Target, a DnaD domain protein from Eubacteriales: MYSKVIEFYLKKINSTASFSEVKLIDSYIDEMEEDLIIEAMNITIKNNKANTRYATRYIKAILDNWLNENITTLKQYRSKGGEQNARDEPTKRSFKKGYGTKI

Starting minibinder, 85 residues: SEEEIEEVIRELRRLVKENEIPTDELIEMVIDFILVLYSMWKEGRLSDRAFAKYFSQLNKLMRILERKLEREQRRGGRRGRGRRQ

Structure prediction before any mutation:
């Protein structure tokens, strides 16, 4: 089936994606609303991570944080403060959610 | 079918080599075909191995096209810093 998530990803995030990277993004479609995954991609563009070697890991970090917070729909994301919650940049040391004062 | 996929890839390679179609347009054509392959893979009509193989071939074309596009954009919109490193 045609996927707007994979189209957006290839056209806006990572035009030279490997099979592994496509498969990773695809795995989230079964776990979350497609519109929410696209929102993570919009955040990636806004933070200048699109078309970098870190783009897919950046997206993965955002999506994993949302799953850990039980955010799986765009409505849930927006009701929890939306863009403000996602502005905390995922880092390689993000072992705790809700850093409040330091993030 | 795989024979049909291979025909399309040969045609895309020829179009890239001929360099008569705008780079933006060729990029869209390659991505659209990748999306066709993705759909076939999701439906079980293309194995992981076959999808990976054709994806690799199309990625080679994408690298050629992106390098070309970057050169064209350098004429029209050069960035002052190498943030794209």
């Amino acid at each position: 089936m045609y996927s707007k998530v994979i189209e957006f990803y290839l056209k806006k995030i990572n035009s030279t994606a490997s099979f592994s990277e496509v498969k990773l993004i695809d795995s989230y479609i079964d776990e979350m609303e497609e519109d929410l995954i696209i929102e993570a991609m919009n955040i990636t563009i806004k933070n200048n991570k699109a078309n970098t070697r870190y783009a897919t890991r950046y997206i993965k970090a955002i999506l994993d944080n949302w799953l850990n917070e039980n955010i799986t729909t765009l409505k849930q994301y927006r009701s929890k403060g939306g863009e403000q919650n996602a502005r905390d940049e995922p880092t390689k040391r993000s072992f705790k959610k809700g850093y409040g004062t330091k993030i | 079918s795989e024979e049909e996929i291979e025909e399309v890839i040969r045609e895309l390679r020829r179009l890239v080599k001929e360099n008569e179609i705008p780079t933006d347009e060729l990029i869209e054509m390659v991505i659209d075909f990748i999306l066709v392959l993705y759909s076939m893979w999701k439906e079980g009509r293309l194995s992981d191995r076959a999808f990976a193989k054709y994806f690799s071939q199309l990625n080679k074309l994408m690298r050629i096209l992106e390098r070309k596009l970057e050169r064209e954009q350098r004429r029209g919109g050069r960035r002052g810093r190498g943030r794209r490193q």

The site lies near the target's N-terminus. It includes nonpolar side chains (Tyr2, Ile6, Leu10, Phe19, Val22), charged ones (Glu7, Lys11, Lys23, Asp26) and a loop from Ser15 to Ser18. The binder's helix 2 lies across the earliest target residues and reaches Asp26, while its helix 3 follows the loop and Phe19.

All structures and binding outcomes here come from prediction, and none is measured. Each trial mutates the parent, meaning the best binder so far, and is compared with it.

## Trial 1: positions 42 and 59

With arginine in place of both Lys42 and Asn59, predicted binding is stronger than for the starting design. At the end of helix 2, Lys42 forms a salt bridge with target Asp26, and the broader charged head of arginine reaches Asp30 as well. On helix 3, Asn59 hydrogen-bonds to the backbone of target Ala17, whereas Arg59 bonds to that of Thr16 and lies along Thr16, Ala17 and Ser18. Either could explain the gain, and both enter the parent.

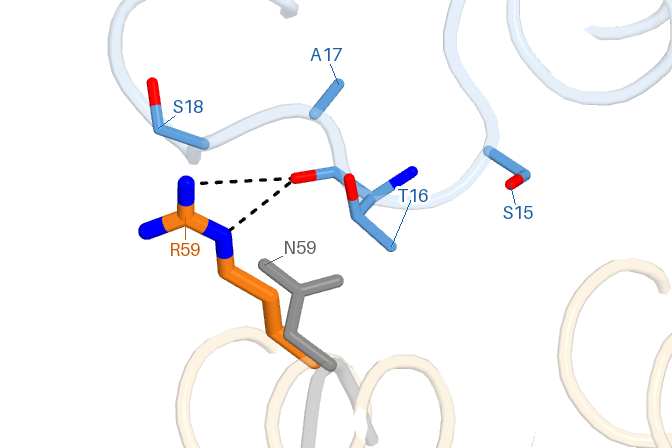
Arginine in place of Asn59 beside target Ser15 to Ser18, with the old side chain gray, the new one orange and target residues blue. Only one of the repeated predictions is pictured each time, with dashes for its possible hydrogen bonds; the text follows the consensus of the predictions, so the two can differ.

## Trial 2: position 62

The binder is altered by glycine in place of Met62, and its modelled grip is greatly loosened. Methionine rests against target Ser15 from helix 3, a contact glycine cannot keep. Binder Arg59 also loses its Thr16 hydrogen bond and its contact with Ser18, so methionine may help seat the helix against the loop. The parent keeps Met62.

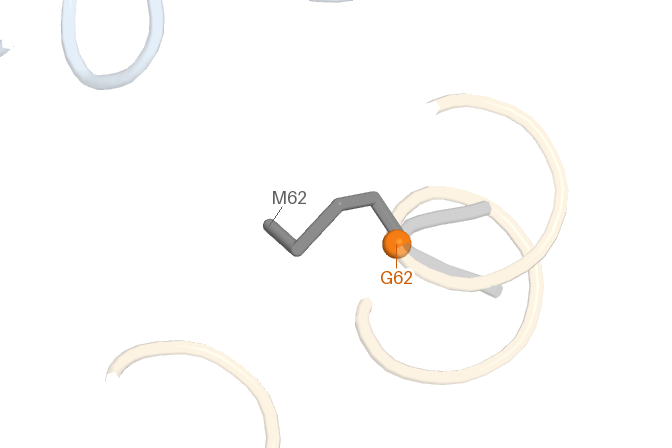
Glycine in place of Met62, with the old binder overlaid on the new pose and no target residue near enough to draw.

## Trial 3: positions 52 and 66

With leucine in place of Ala52 and aspartate in place of Glu66, the predicted interface is plausibly as stable as before. Both helix 3 positions keep their roles: leucine meets target Phe19 as alanine does, and the shorter acid still hydrogen-bonds to target Ser15. Binder Asp48 loses its salt bridge to Lys23 with no evident net cost. Neither mutation is kept.

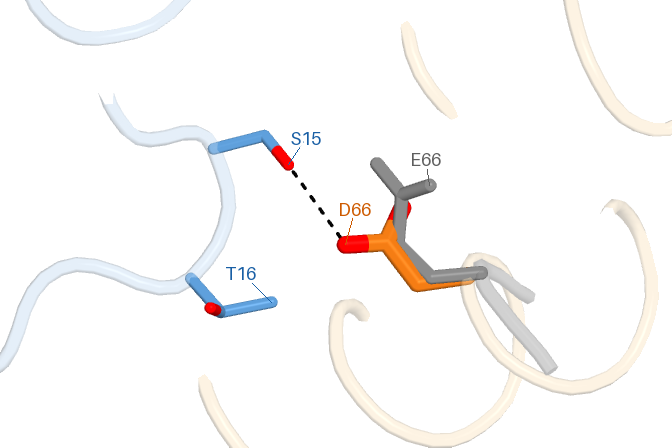
Aspartate in place of Glu66, with target Ser15 and Thr16.

## Trial 4: position 52

Once glycine is in place of Ala52, predicted affinity is higher. Alanine sits against target Phe19, which glycine only grazes, and binder Tyr38 loses contact with target Val22. These contacts do not explain the gain, especially as the much larger leucine is tolerated in trial 3. Gly52 joins the parent.

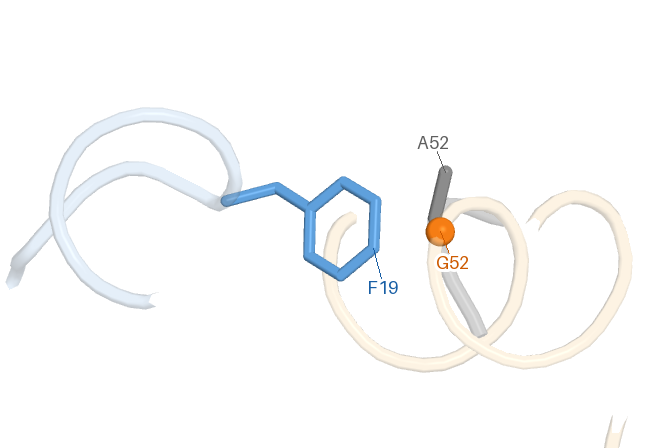
Glycine in place of Ala52, with target Phe19.

## Trial 5: positions 31 and 48

With serine in place of Ile31 and glutamate in place of Asp48, the binder is expected to bind much like the parent. Isoleucine on helix 2 covers target Leu10 and Lys11, while serine only brushes Lys11. On helix 3, the longer acid preserves the salt bridge to target Lys23 and reaches Phe19. A loss and a gain may cancel, or both may be minor. The parent is unchanged.

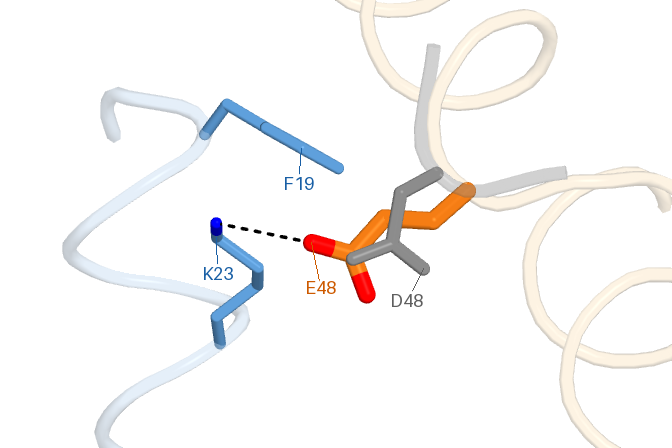
Glutamate in place of Asp48, with target Phe19 and Lys23.

## Trial 6: position 42

With lysine in place of Arg42, computed binding is weaker than for the parent. Lysine keeps the salt bridge to target Asp26 but gives up Asp30. This lone reversal isolates one mutation from trial 1 and suggests that positive charge alone is not enough: arginine probably helps by spanning both acids. Arg42 stays.

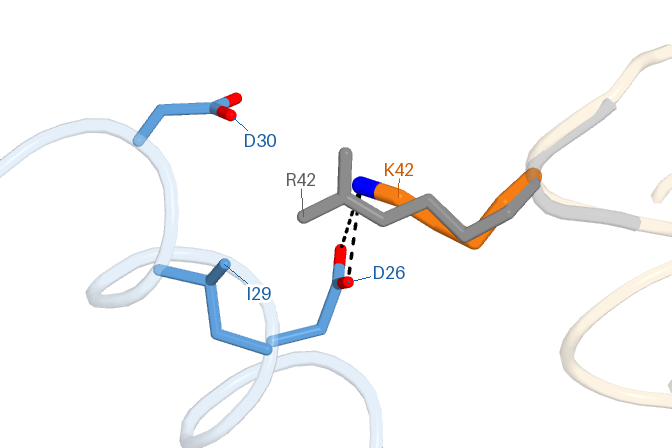
Lysine in place of Arg42, with target Asp26, Ile29 and Asp30.

## Trial 7: positions 24 and 79

The binder takes glutamate in place of Asp24 and lysine in place of Arg79, and its predicted grip stays about as it is. Both swaps conserve charge, in helix 2 and the C-terminal tail respectively, and neither position engages the target before or after. A salt bridge from binder Glu28 to target Lys11 disappears with little consequence. Neither mutation is adopted.

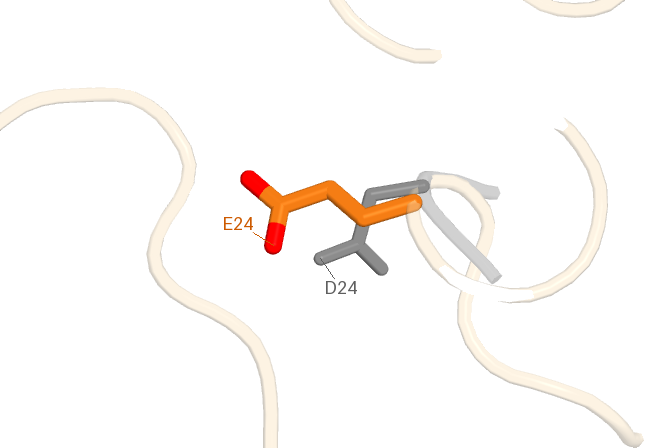
Glutamate in place of Asp24, with no target residue close enough to show.

## Trial 8: positions 35 and 51

With isoleucine in place of Leu35 and tyrosine in place of Phe51, the modelled interface is far less stable. Leucine on helix 2 fits against target Tyr2, Ile6 and Glu7. Isoleucine, which branches nearer the backbone, retains only Glu7. Tyrosine on helix 3 still meets target Phe19 but adds a polar hydroxyl, and binder Arg59 loses its bond to the Ala17 backbone. Lost nonpolar contact is a plausible cause, though tyrosine may contribute. Both are discarded.

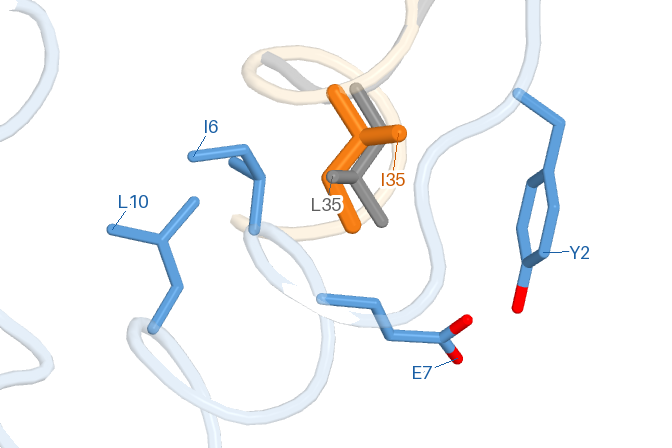
Isoleucine in place of Leu35, with target Tyr2, Ile6, Glu7 and Leu10.

## Trial 9: position 84

Once tryptophan is in place of Arg84, expected affinity is essentially unchanged. Neither side chain makes lasting contact with the target from this spot in the tail, so the large ring apparently has nothing to work with. The parent keeps arginine.

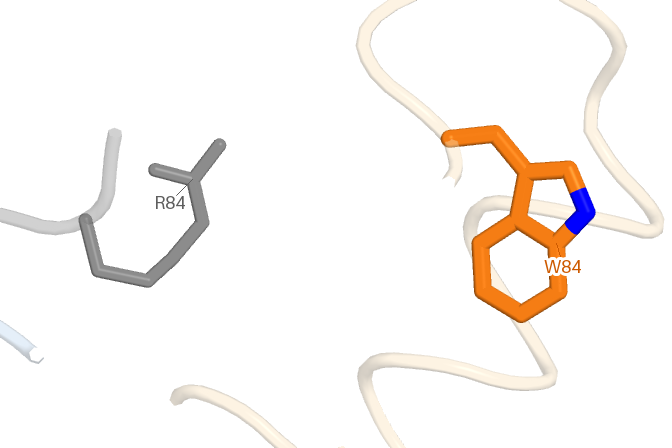
Tryptophan in place of Arg84, with the old binder overlaid on the new pose and no target residue within drawing range.

## Trial 10: positions 42 and 59

With tryptophan in place of Arg42 and tyrosine in place of Arg59, the binder is predicted to bind far more loosely. Uncharged tryptophan merely skims target Asp26 and Asp30. Tyrosine lies along the target loop but lacks arginine's hydrogen bonds to the Thr16 and Ala17 backbone. Binder Trp41 and Asp48 also let go of target Lys23. Aromatic bulk seems a poor substitute for these polar links, although the two effects cannot be separated. Both arginines remain.

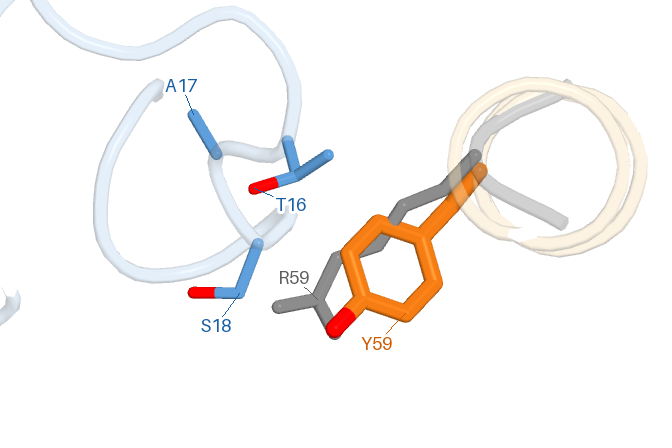
Tyrosine in place of Arg59, with target Thr16, Ala17 and Ser18.

## Trial 11: positions 42 and 48

With valine in place of Arg42 and glycine in place of Asp48, predicted binding is much weaker than for the parent. Valine is short and neutral, and no longer engages target Asp26 or Asp30. Glycine gives up the salt bridge to target Lys23, and binder Trp41 loses Lys23 too. Stripping the charge pairs from this end of the site probably explains the drop. Neither mutation is kept.

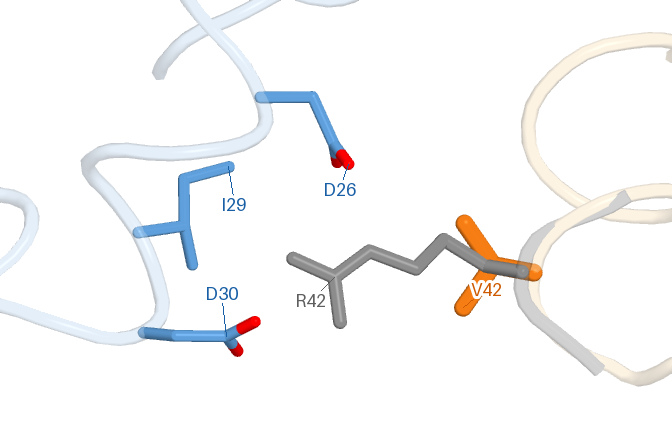
Valine in place of Arg42, with target Asp26, Ile29 and Asp30.

## Trial 12: positions 36 and 39

The binder is altered by leucine in place of Val36 and tyrosine in place of Ser39, and its computed grip is loosened. Leucine loses valine's contact with target Tyr2. Tyrosine trades serine's hydrogen bond to the target's Met1 backbone for one to the Ser3 backbone, and touches Tyr2 and Ser3. Binder Ile34, Leu35 and Tyr38 lose contact with Leu10, Tyr2 and Ser3 respectively, so the added bulk may unseat helix 2. The parent stands.

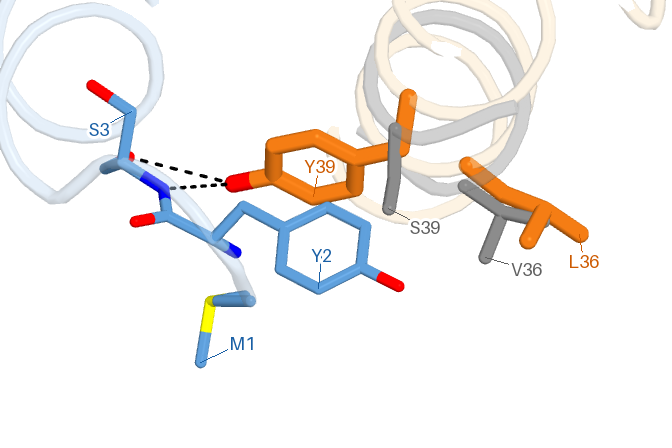
Leucine in place of Val36 and tyrosine in place of Ser39, with target Met1, Tyr2 and Ser3.

## Trial 13: positions 51 and 59

With tyrosine in place of Phe51 and alanine in place of Arg59, the predicted interface is far less stable. Tyrosine again keeps contact with target Phe19. Alanine cannot hydrogen-bond to the loop backbone and hardly reaches Ala17. That loss is the visible explanation, but Tyr51 is also present in trial 8 and could share responsibility. Neither is carried forward.

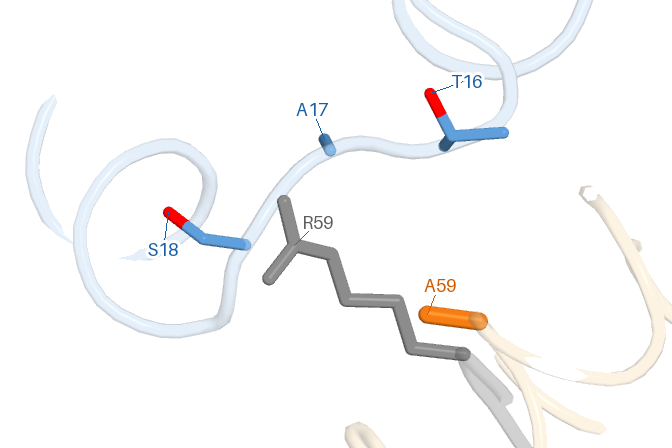
Alanine in place of Arg59, with target Thr16, Ala17 and Ser18.

## Trial 14: positions 38 and 55

Once histidine is in place of Tyr38 and tyrosine in place of Phe55, modelled affinity is higher. The smaller histidine on helix 2 keeps the hydrogen bond to target Asp26 and the contact with Ile6, while releasing Ser3. On helix 3, tyrosine covers target Ala17, Ser18, Phe19 and Val22 as phenylalanine does, and adds a hydrogen bond to the Ala17 backbone. That bond is an appealing explanation, but neither mutation is tested alone. Both enter the parent.

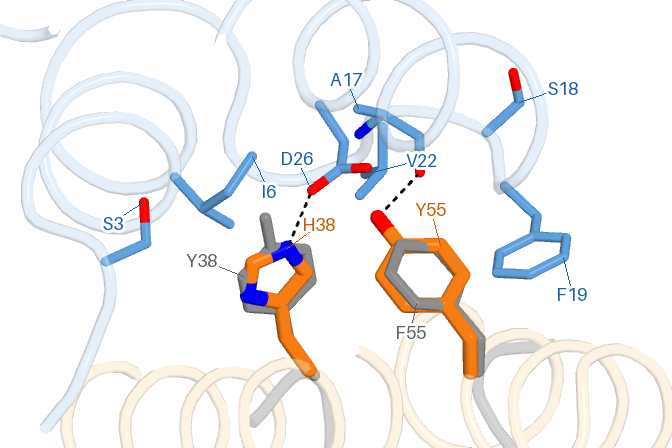
Histidine in place of Tyr38 and tyrosine in place of Phe55, with target Ser3, Ile6, Ala17, Ser18, Phe19, Val22 and Asp26.

## Trial 15: positions 26 and 63

With glutamine in place of Leu26 and isoleucine in place of Arg63, the binder is expected to bind just like the parent. Binder position 26, in helix 2, stays clear of the target. On helix 3, isoleucine leans on target Thr16 as arginine does, suggesting that this contact needs no charge. Neither is kept.

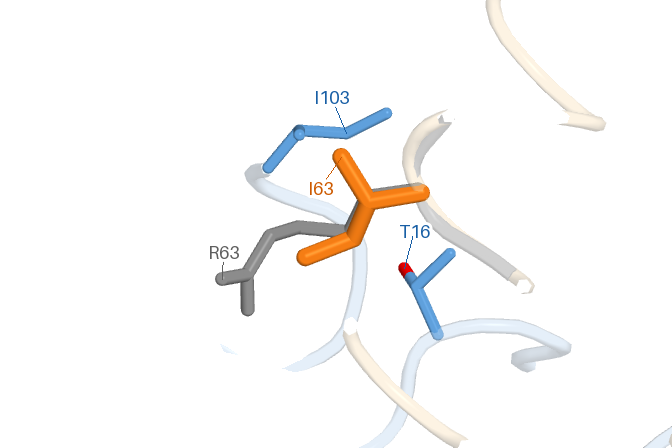
Isoleucine in place of Arg63, with target Thr16 and Ile103.

## Trial 16: positions 8 and 63

With threonine in place of Val8 and isoleucine in place of Arg63, predicted binding is about the same as for the parent. Binder position 8 lies in helix 1, outside the interface with either side chain, and Ile63 again preserves the contact with target Thr16. The parent is unchanged.

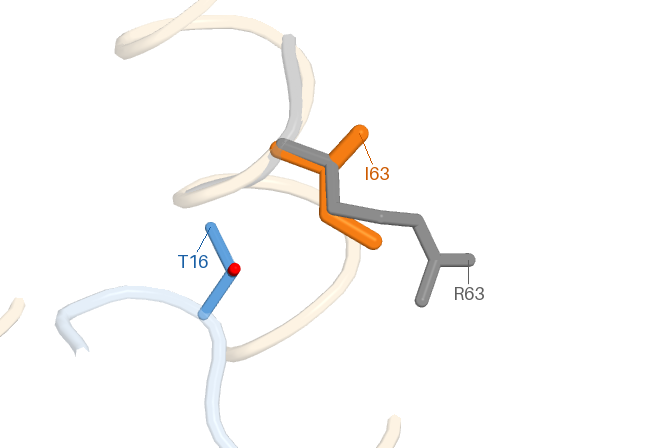
Isoleucine in place of Arg63, with target Thr16.

## Trial 17: positions 63 and 82

The binder takes isoleucine in place of Arg63 and proline in place of Gly82, and its modelled grip holds level. Proline restricts the tail's backbone at a position that does not engage the target, while isoleucine still meets target Thr16. Neither is adopted.

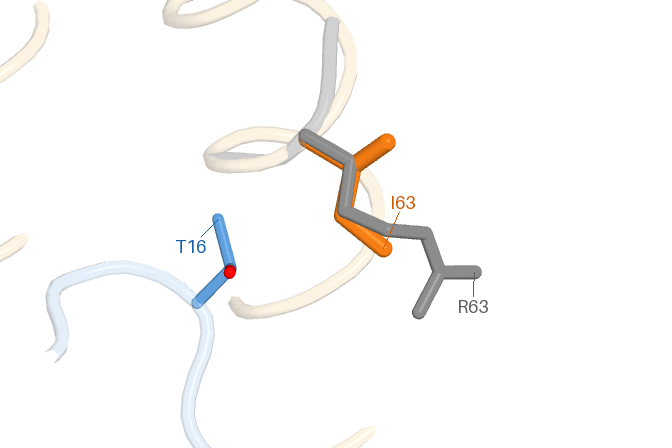
Isoleucine in place of Arg63, beside target Thr16.

## Trial 18: position 66

With valine in place of Glu66, the computed interface is plausibly as stable as before. Valine cannot make glutamate's hydrogen bond to target Ser15 and touches Thr16 instead. The bond may be worth little at this edge of the site, or the new contact may compensate. Glu66 stays.

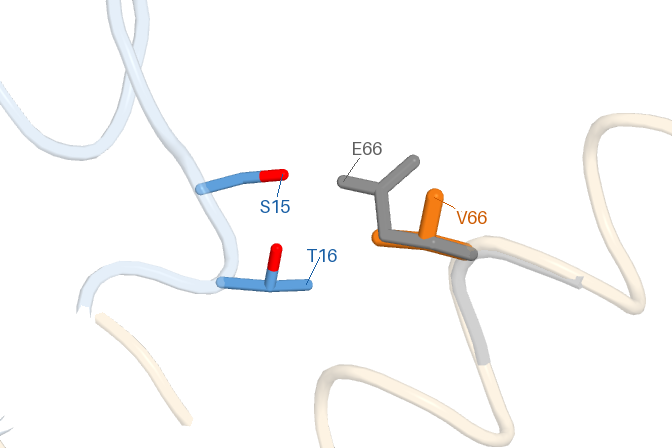
Valine in place of Glu66, with target Ser15 and Thr16.

## Trial 19: positions 39 and 63

Once aspartate is in place of Ser39 and isoleucine in place of Arg63, predicted affinity is about the same. In this parent serine rests against target Tyr2, whereas aspartate only grazes Met1 and Tyr2. Ile63 maintains the contact with target Thr16. Position 39 seems to tolerate another compact polar residue, but neither mutation is kept.

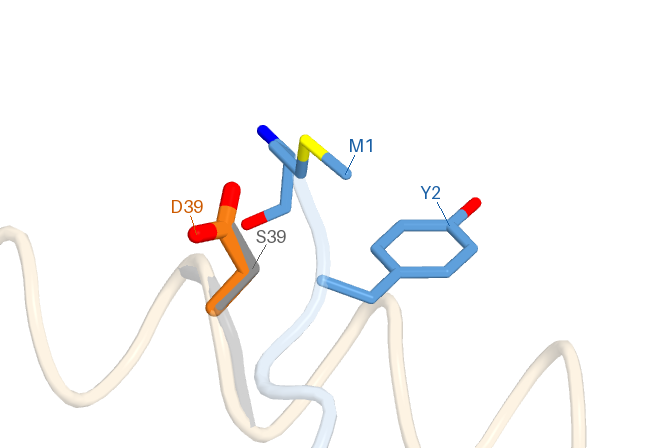
Aspartate in place of Ser39, with target Met1 and Tyr2.

## The best design

The best binder comes from trial 14 and carries His38, Arg42, Gly52, Tyr55 and Arg59. It is predicted to bind far better than the starting design, with a confidently modelled interface.

Final sequence: SEEEIEEVIRELRRLVKENEIPTDELIEMVIDFILVLHSMWREGRLSDRAFGKYYSQLRKLMRILERKLEREQRRGGRRGRGRRQ

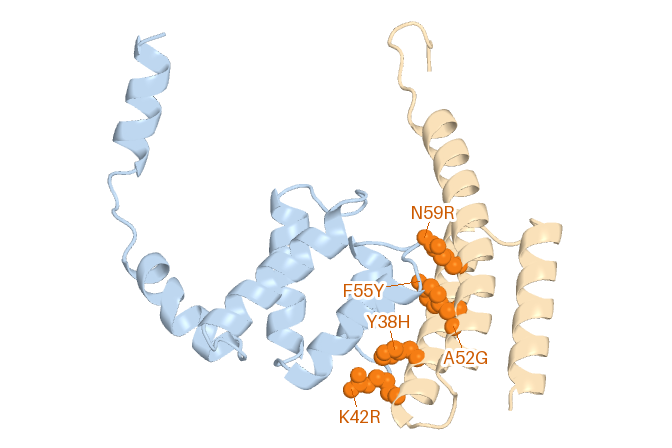
The final complex, with the target pale blue, the binder pale orange and side chains that differ from the start as orange spheres.

## What the target wants

The predictions favor arginine at binder position 42, spanning target Asp26 and Asp30. Along the target loop they favor backbone hydrogen bonds from Arg59 and Tyr55, with Met62 against Ser15. His38, bonded to target Asp26, is favored as a pair with Tyr55. Gly52 is favored on its own, for unclear reasons.

The best model also uses Leu35 against target Tyr2, Ile6 and Glu7, Phe51 against Phe19, and an acid at 48 facing Lys23, though none is tested alone. Binder positions 63 and 66, the tail and the other sampled positions outside the interface appear permissive.

The predictions argue against lysine at 42 and glycine at 62. On the evidence of paired mutations, they also discourage uncharged residues at 42, replacing Arg59, isoleucine at 35, tyrosine at 51, and enlarging positions 36 and 39 together.